A phenylalanine projects from a helix of an N-acetyltransferase from Lentzea, offering an aromatic surface amid polar and charged neighbors. This helix and the strand and loop near the amino terminus form the site addressed here by a nanobody (VHH). Structures and effects on binding are all computational estimates, and none has been tested by experiment.

Target sequence, possibly one domain of the protein: MGFMRITNNEAESRYEAHEDDELVGFLDYRRVGESVLLVHTESLREGRGIGSKLAEFALHDLENDKVTVTCPFVKRYLEKHPDPRVTVR

Starting nanobody: QVQLQESGGGLVQAGGSLRLSCAASAAISKFRQIGWYRQAPGKERAAAAAAGPYLGDQAADSVKGRFTISRDNAKNTVYLQMNSLKPEDTAVYYCAAQYTGRGDLDYWGQGTQVTVSS

Co-folded model of the target and the binder:
Amino acid sequence: MGFMRITNNEAESRYEAHEDDELVGFLDYRRVGESVLLVHTESLREGRGIGSKLAEFALHDLENDKVTVTCPFVKRYLEKHPDPRVTVR
Amino acid sequence: QVQLQESGGGLVQAGGSLRLSCAASAAISKFRQIGWYRQAPGKERAAAAAAGPYLGDQAADSVKGRFTISRDNAKNTVYLQMNSLKPEDTAVYYCAAQYTGRGDLDYWGQGTQVTVSS
């Protein structure tokens, strides 16, 4: 198992997970007004929980932002890890 | 705004051990990730080990089983225990931290030299 990092790539409007400098997943967002919309999650490696790690990191990173979730993966994540400050649509 | 200061580097014979310390000016429990990076002569800086609440403890494959990261939250200090040292581990070791999610690694220490003689 390689060395993993999660960062916010603001230029591409997405959180990225890298393993040994290789992109292994991302969570796309859009800024609309004062809100951040979490719109799409992709895991490029199966069975490693990358999507859940991205969701957890992003929600914590955006703790002071108005967050709306339209992404199906993050919706399922929130069913298991409720976050009452987030709007689901 | 956050300062990181490394200590514990030095000269050691192959097979030996060292413990590096990284003292932080802020509570390390608040960092997204904090860890150790190293740059050997003529090479790019590379991750050695890291800890954090989202990804847990990690070590690069080249040091797994030999290097162990640990934290003392009361002292705001992160340690790197380096065992079974090899000449290839010779490098400047940097403590680095991701304090917010906006940057990759927001804060870096000045570095501490580790030299492993054969």

Both chains are numbered sequentially, without an antibody numbering scheme. The target's helix presents that phenylalanine, Phe57, along with Lys53, Glu56, His60 and Asp61. Its strand runs from Met4 to Asn8, with Phe3 in the preceding loop. Initially the binder's CDR2 spans helix and strand, CDR3 hydrogen-bonds along the strand, and CDR1 reaches the helix. Each variant is made from, and compared with, the incumbent, the best design up to that point.

Asp104Arg, in CDR3, is inferior by the score. The binder's aspartate forms a salt bridge with target Arg5 and rests against Thr7, whereas the arginine variant cannot be placed reliably on the target. Two positive side chains would now face each other, so repulsion is a plausible cause.

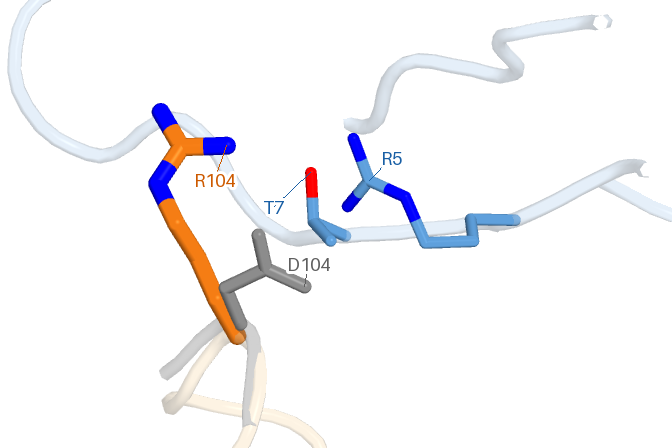
Asp104Arg near target Arg5 and Thr7, with the variant laid onto the earlier pose, the old side chain gray, the new one orange and target residues blue. These views use one predicted model apiece and draw its polar contacts as dashes; the discussion ignores those that don't recur across predictions.

Tyr54Met in CDR2 with Gln98Phe in CDR3 gives a variant that is inferior by the score. The tyrosine lies across target Glu56, Phe57 and His60 and hydrogen-bonds to the histidine, while the glutamine hydrogen-bonds to the backbone of target Ile6. With both replaced, no dependable binding arrangement emerges, and the two effects cannot be separated here.

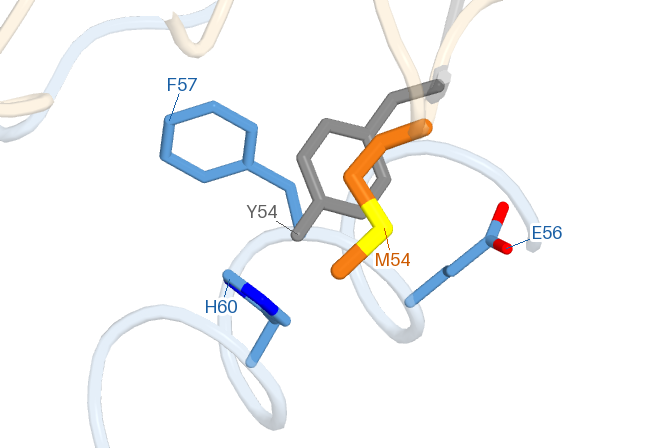
Tyr54Met beside target Glu56, Phe57 and His60.

Tyr54Leu is about level with the incumbent. Leucine still touches target Glu56 and Phe57 but gives up both the packing and the hydrogen bond with His60, which binder Arg32 now contacts. The tyrosine's ring and hydroxyl thus appear dispensable. The starting design remains the incumbent.

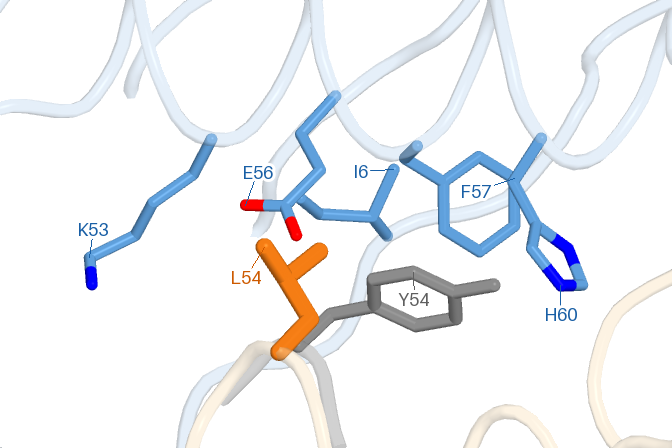
Tyr54Leu with target Ile6, Lys53, Glu56, Phe57 and His60.

Gln58Lys and Ala59Gly, both in CDR2, are together inferior by the score. The glutamine lies against target Phe3 and Met4 and hydrogen-bonds to the Met4 backbone; the alanine only grazes Phe3. The variant's position on the target is uncertain. Losing the amide or loosening the backbone with glycine could each be responsible.

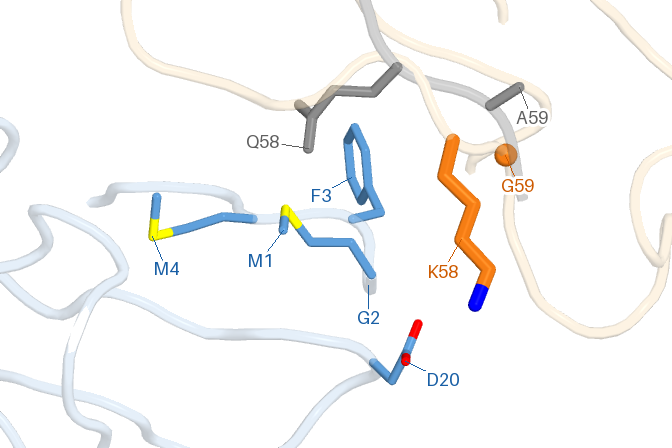
Gln58Lys and Ala59Gly near target Gly2, Phe3 and Met4.

Gly101Ser, in CDR3, is superior by the score. The glycine uses its backbone to hydrogen-bond to target Asp61 and to the backbone of Asn8. Serine keeps the Asn8 bond, also bonds to Asp61, and adds contact with Phe57. A small hydroxyl-bearing side chain seems to suit this spot between a ring and a carboxylate. Nearby, binder Leu55 shifts from target Met4 and Arg5 toward Phe57, and binder Tyr54 leaves Glu56. The variant becomes the incumbent.

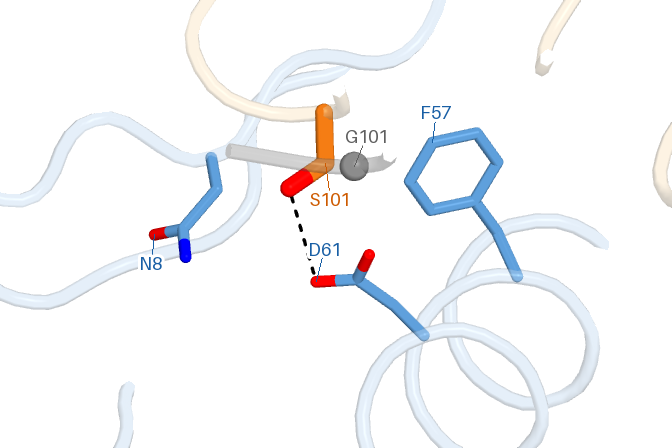
Gly101Ser among target Asn8, Phe57 and Asp61.

Tyr54Ile is superior by a wide margin and is carried forward. In the incumbent, the tyrosine touches only target Phe57 and His60. Isoleucine covers both, adds Glu56, and hydrogen-bonds through its backbone to Lys53. Binder Leu55 leaves Phe57 and settles against target Met4, Arg5 and Lys53. The compact, beta-branched side chain may seat the whole loop better. Leucine brought no such gain, suggesting that shape matters, although it was tried before Ser101 was present.

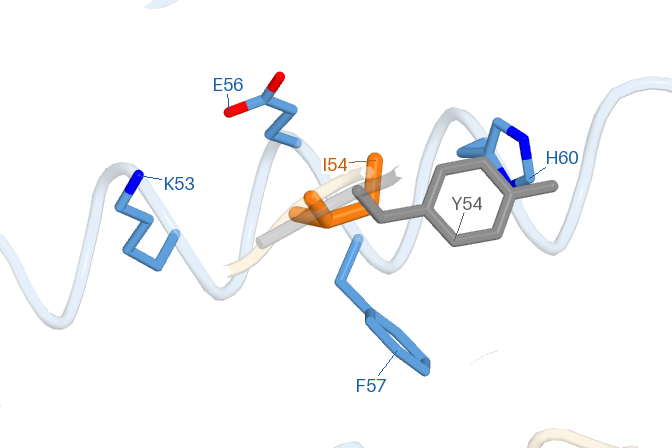
Tyr54Ile against target Lys53, Glu56, Phe57 and His60.

Gln98Phe, now on its own, is far inferior by the score. Phenylalanine has no polar group to replace the glutamine's hydrogen bond to the backbone of target Ile6, and the model finds no convincing placement for the binder. A strand edge probably needs a polar partner here, and the ring may also be too bulky. This change could account for the earlier paired result with Tyr54Met.

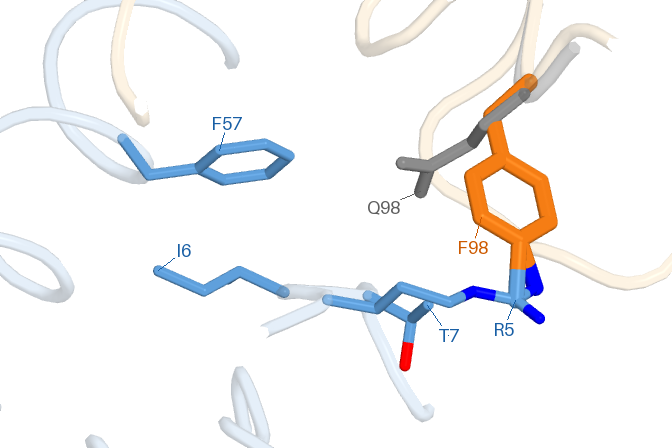
Gln98Phe near target Arg5, Ile6, Thr7 and Phe57.

With Asp104Tyr, the variant is superior by the score and becomes the incumbent. The salt bridge to target Arg5 gives way to packing against Arg5 and Thr7. An aromatic ring can lie along an arginine's aliphatic stem or its guanidinium group, and that may be worth more than an ion pair competing with water.

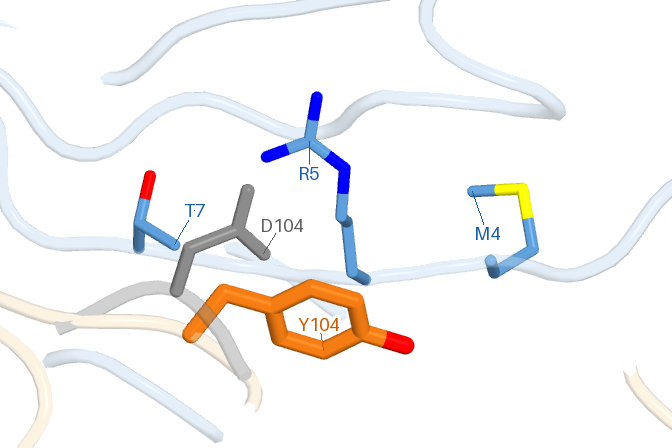
Asp104Tyr beside target Met4, Arg5 and Thr7.

Arg32Leu in CDR1 with Ala50Asn in CDR2 proves superior by the score, and both changes are kept. Leucine retains the arginine's contact with target Phe57 but loses its salt bridge to target Asp61. Asparagine touches target Phe3, as alanine did, and the binder's framework Ala60 now joins it there. Nonpolar cover for Phe57 is a reasonable explanation, but neither change is tested alone, so the credit belongs to the pair.

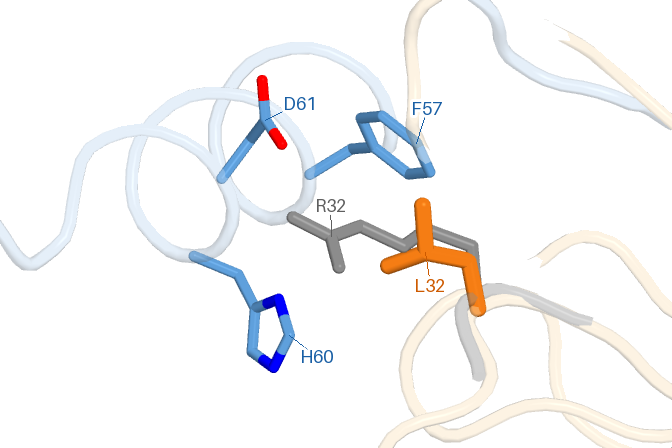
Arg32Leu near target Phe57, His60 and Asp61.

Leu55Met, in CDR2, is inferior by the score. Leucine bridges the target's strand and helix, touching Met4, Arg5, Ile6 and Lys53. Methionine keeps all but Arg5, while binder Gln58 loses its packing on target Met4 and binder Ala60 leaves Phe3. The unbranched, flexible chain may fill this space less snugly.

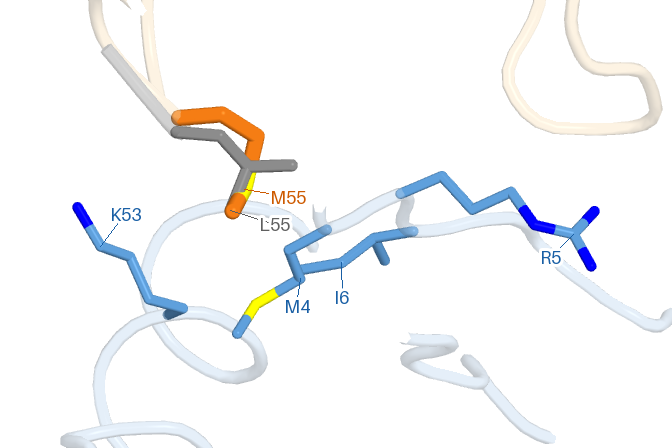
Leu55Met among target Met4, Arg5, Ile6 and Lys53.

Combining Asn50Gln with Ala59Ser yields a variant inferior to the incumbent. Glutamine stays against target Phe3 and adds a hydrogen bond to the Met4 backbone, but binder Gln33, in CDR1, loses the bond it makes to that backbone in the incumbent. Serine, like alanine, only brushes Phe3. The new bond looks like an exchange rather than a gain, though the contacts do not show which change is costly.

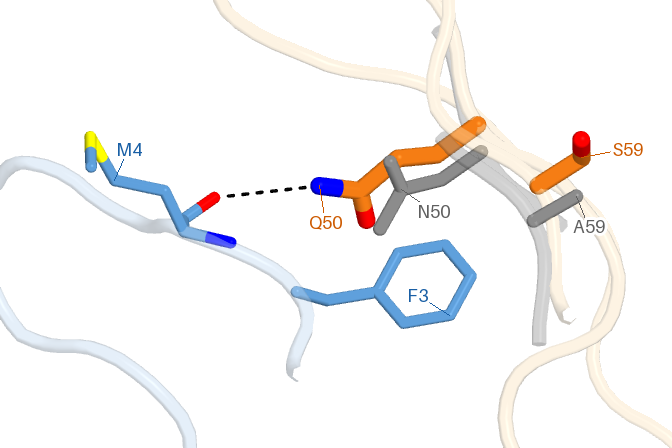
Asn50Gln and Ala59Ser beside target Phe3 and Met4.

By the score, Leu55Val is markedly inferior. Of the leucine's contacts with target Met4, Arg5, Ile6 and Lys53, only a faint touch on Lys53 survives. Valine is nonpolar too, but one carbon shorter, and apparently cannot reach the strand.

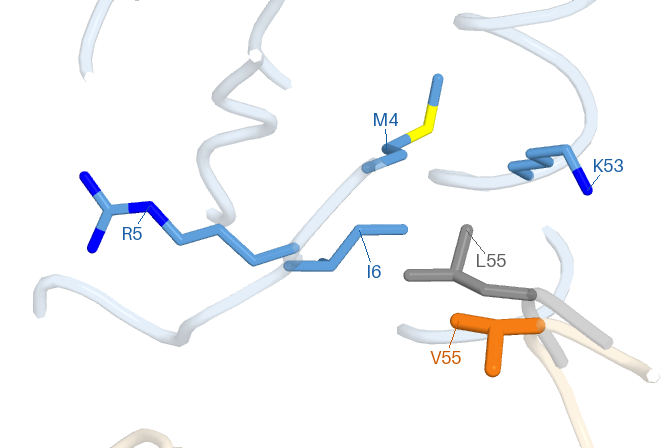
Leu55Val with target Met4, Arg5, Ile6 and Lys53.

Tyr104Trp is inferior by the score. In the incumbent the tyrosine rests on target Arg5, and tryptophan does the same, so the contacts do not explain the difference. An aromatic ring alone is evidently not sufficient, and its size or shape may matter.

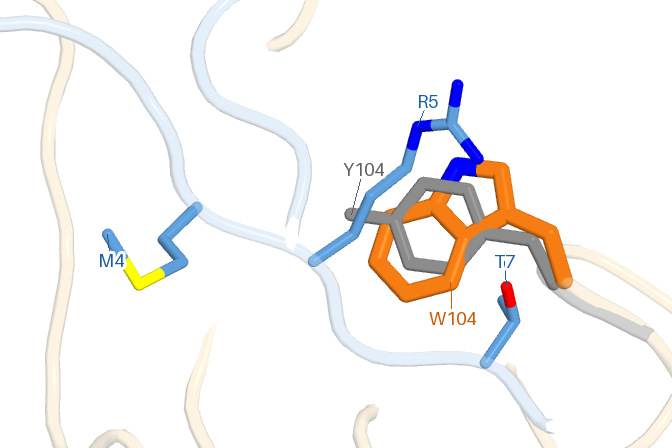
Tyr104Trp near target Met4, Arg5 and Thr7.

The Gln58Trp variant is greatly inferior. Tryptophan lies against target Gly2 and Phe3, giving up the glutamine's packing and hydrogen bond with Met4. Binder Gln33 and Leu55 also lose their Met4 contacts, and Phe3 trades the binder's framework Ala47 for Gln33 and Tyr104. The large ring appears to rearrange this end of the interface at the expense of the strand.

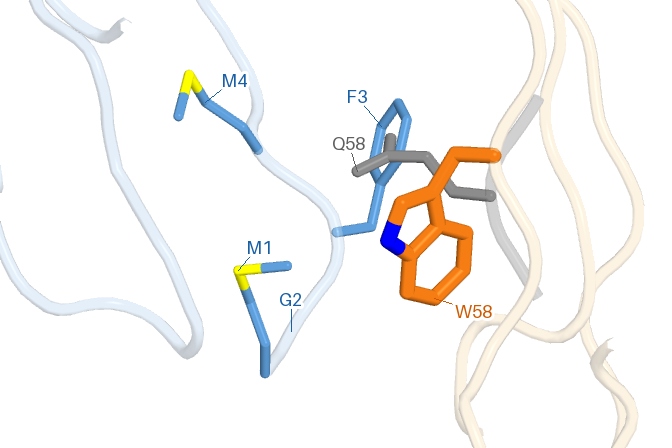
Gln58Trp beside target Met1, Gly2, Phe3 and Met4.

Pro53Arg with Leu55Phe, both in CDR2, is inferior by the score. The proline scarcely meets target Glu56, whereas arginine forms a salt bridge with target Glu63. Phenylalanine keeps target Ile6 and Lys53 but exchanges Met4 and Arg5 for Glu56 and Phe57. Binder Gln33 and Gln58 both lose their bonds to the Met4 backbone. The loop seems to favor the helix over the strand, a shift that cannot be assigned to either change alone.

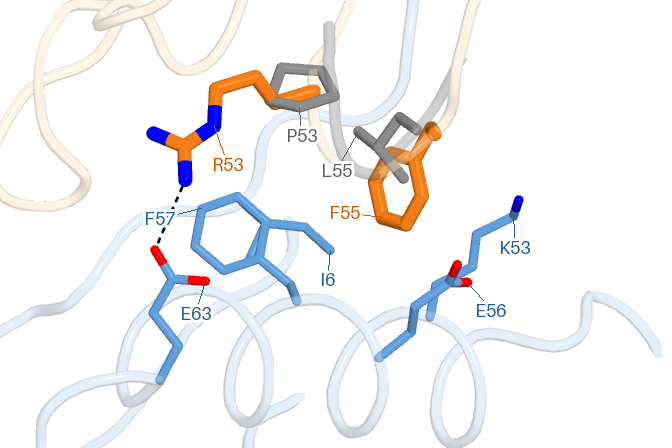
Leu55Phe and Pro53Arg with target Ile6, Lys53, Glu56, Phe57 and Glu63, the old binder laid onto the new pose.

Leu55Gly is far inferior by the score. All of the leucine's packing disappears, replaced by a backbone hydrogen bond to target Glu56, and binder Pro53 comes against His60. Binder Gln33 and Gln58 again lose their hold on target Met4. This suggests that the leucine both fills the space between strand and helix and helps position its neighbors.

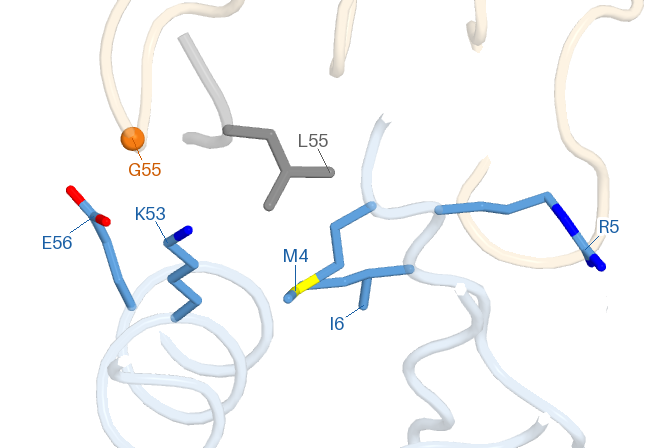
Leu55Gly with target Met4, Arg5, Ile6, Lys53 and Glu56.

Arg102Met and Tyr104Val, in CDR3, are jointly inferior by a large margin. In the incumbent, the arginine lies against target Glu10 and forms a salt bridge with it. Methionine touches Glu10 and Asn8 but cannot pair with the charge. Valine still meets target Arg5, with less surface than tyrosine, and binder Ser101 gains packing on target Asp61. The lost ion pair, the lost ring or both may explain the decline.

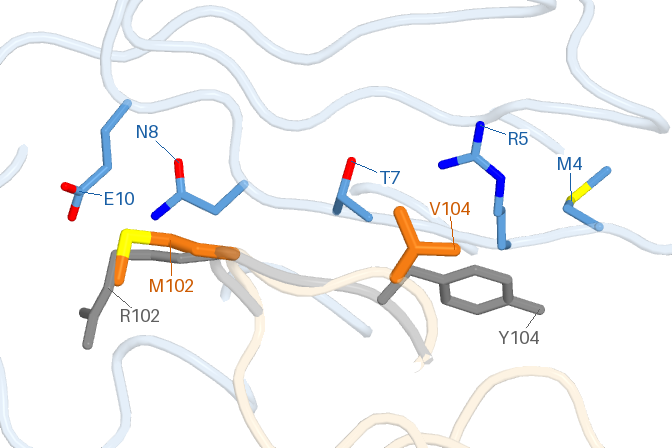
Arg102Met and Tyr104Val near target Arg5, Thr7, Asn8 and Glu10.

Ile54Thr with Tyr104Leu is strongly inferior by the score. Threonine preserves contact with target Glu56, Phe57 and His60, but the backbone bond to Lys53 is gone. Leucine only skims target Arg5 and Thr7, where tyrosine rested on Arg5. Binder Pro53 gains target His60, while binder Gln33, Leu55 and Ala60 lose Met4, Arg5 and Phe3, respectively. Both changes reduce nonpolar surface, but their individual costs are unknown.

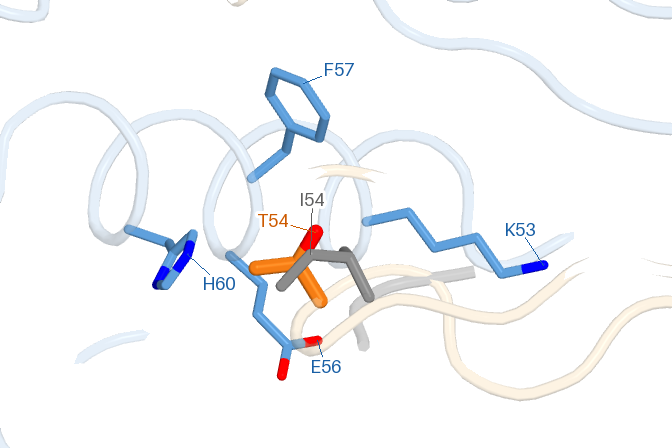
Ile54Thr against target Lys53, Glu56, Phe57 and His60.

The best design overall carries Arg32Leu, Ala50Asn, Tyr54Ile, Gly101Ser and Asp104Tyr. It is far superior to the start by the score, and its interface is predicted with confidence.

Final nanobody: QVQLQESGGGLVQAGGSLRLSCAASAAISKFLQIGWYRQAPGKERAAAANAGPILGDQAADSVKGRFTISRDNAKNTVYLQMNSLKPEDTAVYYCAAQYTSRGYLDYWGQGTQVTVSS

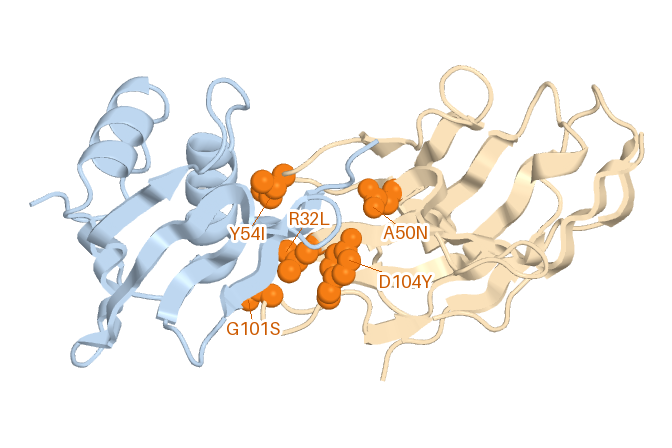
The whole final complex, with the target pale blue, the binder pale orange and side chains that differ from the start as orange spheres.

For this target, the predictions favor a binder that holds helix and strand together. On the helix, target Phe57 is best served by compact side chains: isoleucine at binder position 54, serine at 101, which also hydrogen-bonds to target Asp61 and Asn8, and leucine at 32, supported only in combination with Asn50. Between helix and strand, leucine at binder position 55 is preferred to every alternative tried.

Along the strand, the predictions favor keeping binder Gln33, Gln58 and Gln98 as hydrogen-bond partners for the backbone of target Met4 and Ile6. Target Phe3 is cradled by binder Ala47, Asn50, Gln58 and Ala60. Tyrosine at binder position 104 suits target Arg5, and binder Arg102 complements target Glu10, although its contribution is not isolated.

The models argue against a positive charge facing target Arg5, bulky rings at binder positions 58 and 98, tryptophan at 104, and shortening the side chain at 55. They also caution against pursuing new salt bridges or hydrogen bonds at the cost of the existing contacts with the target's strand.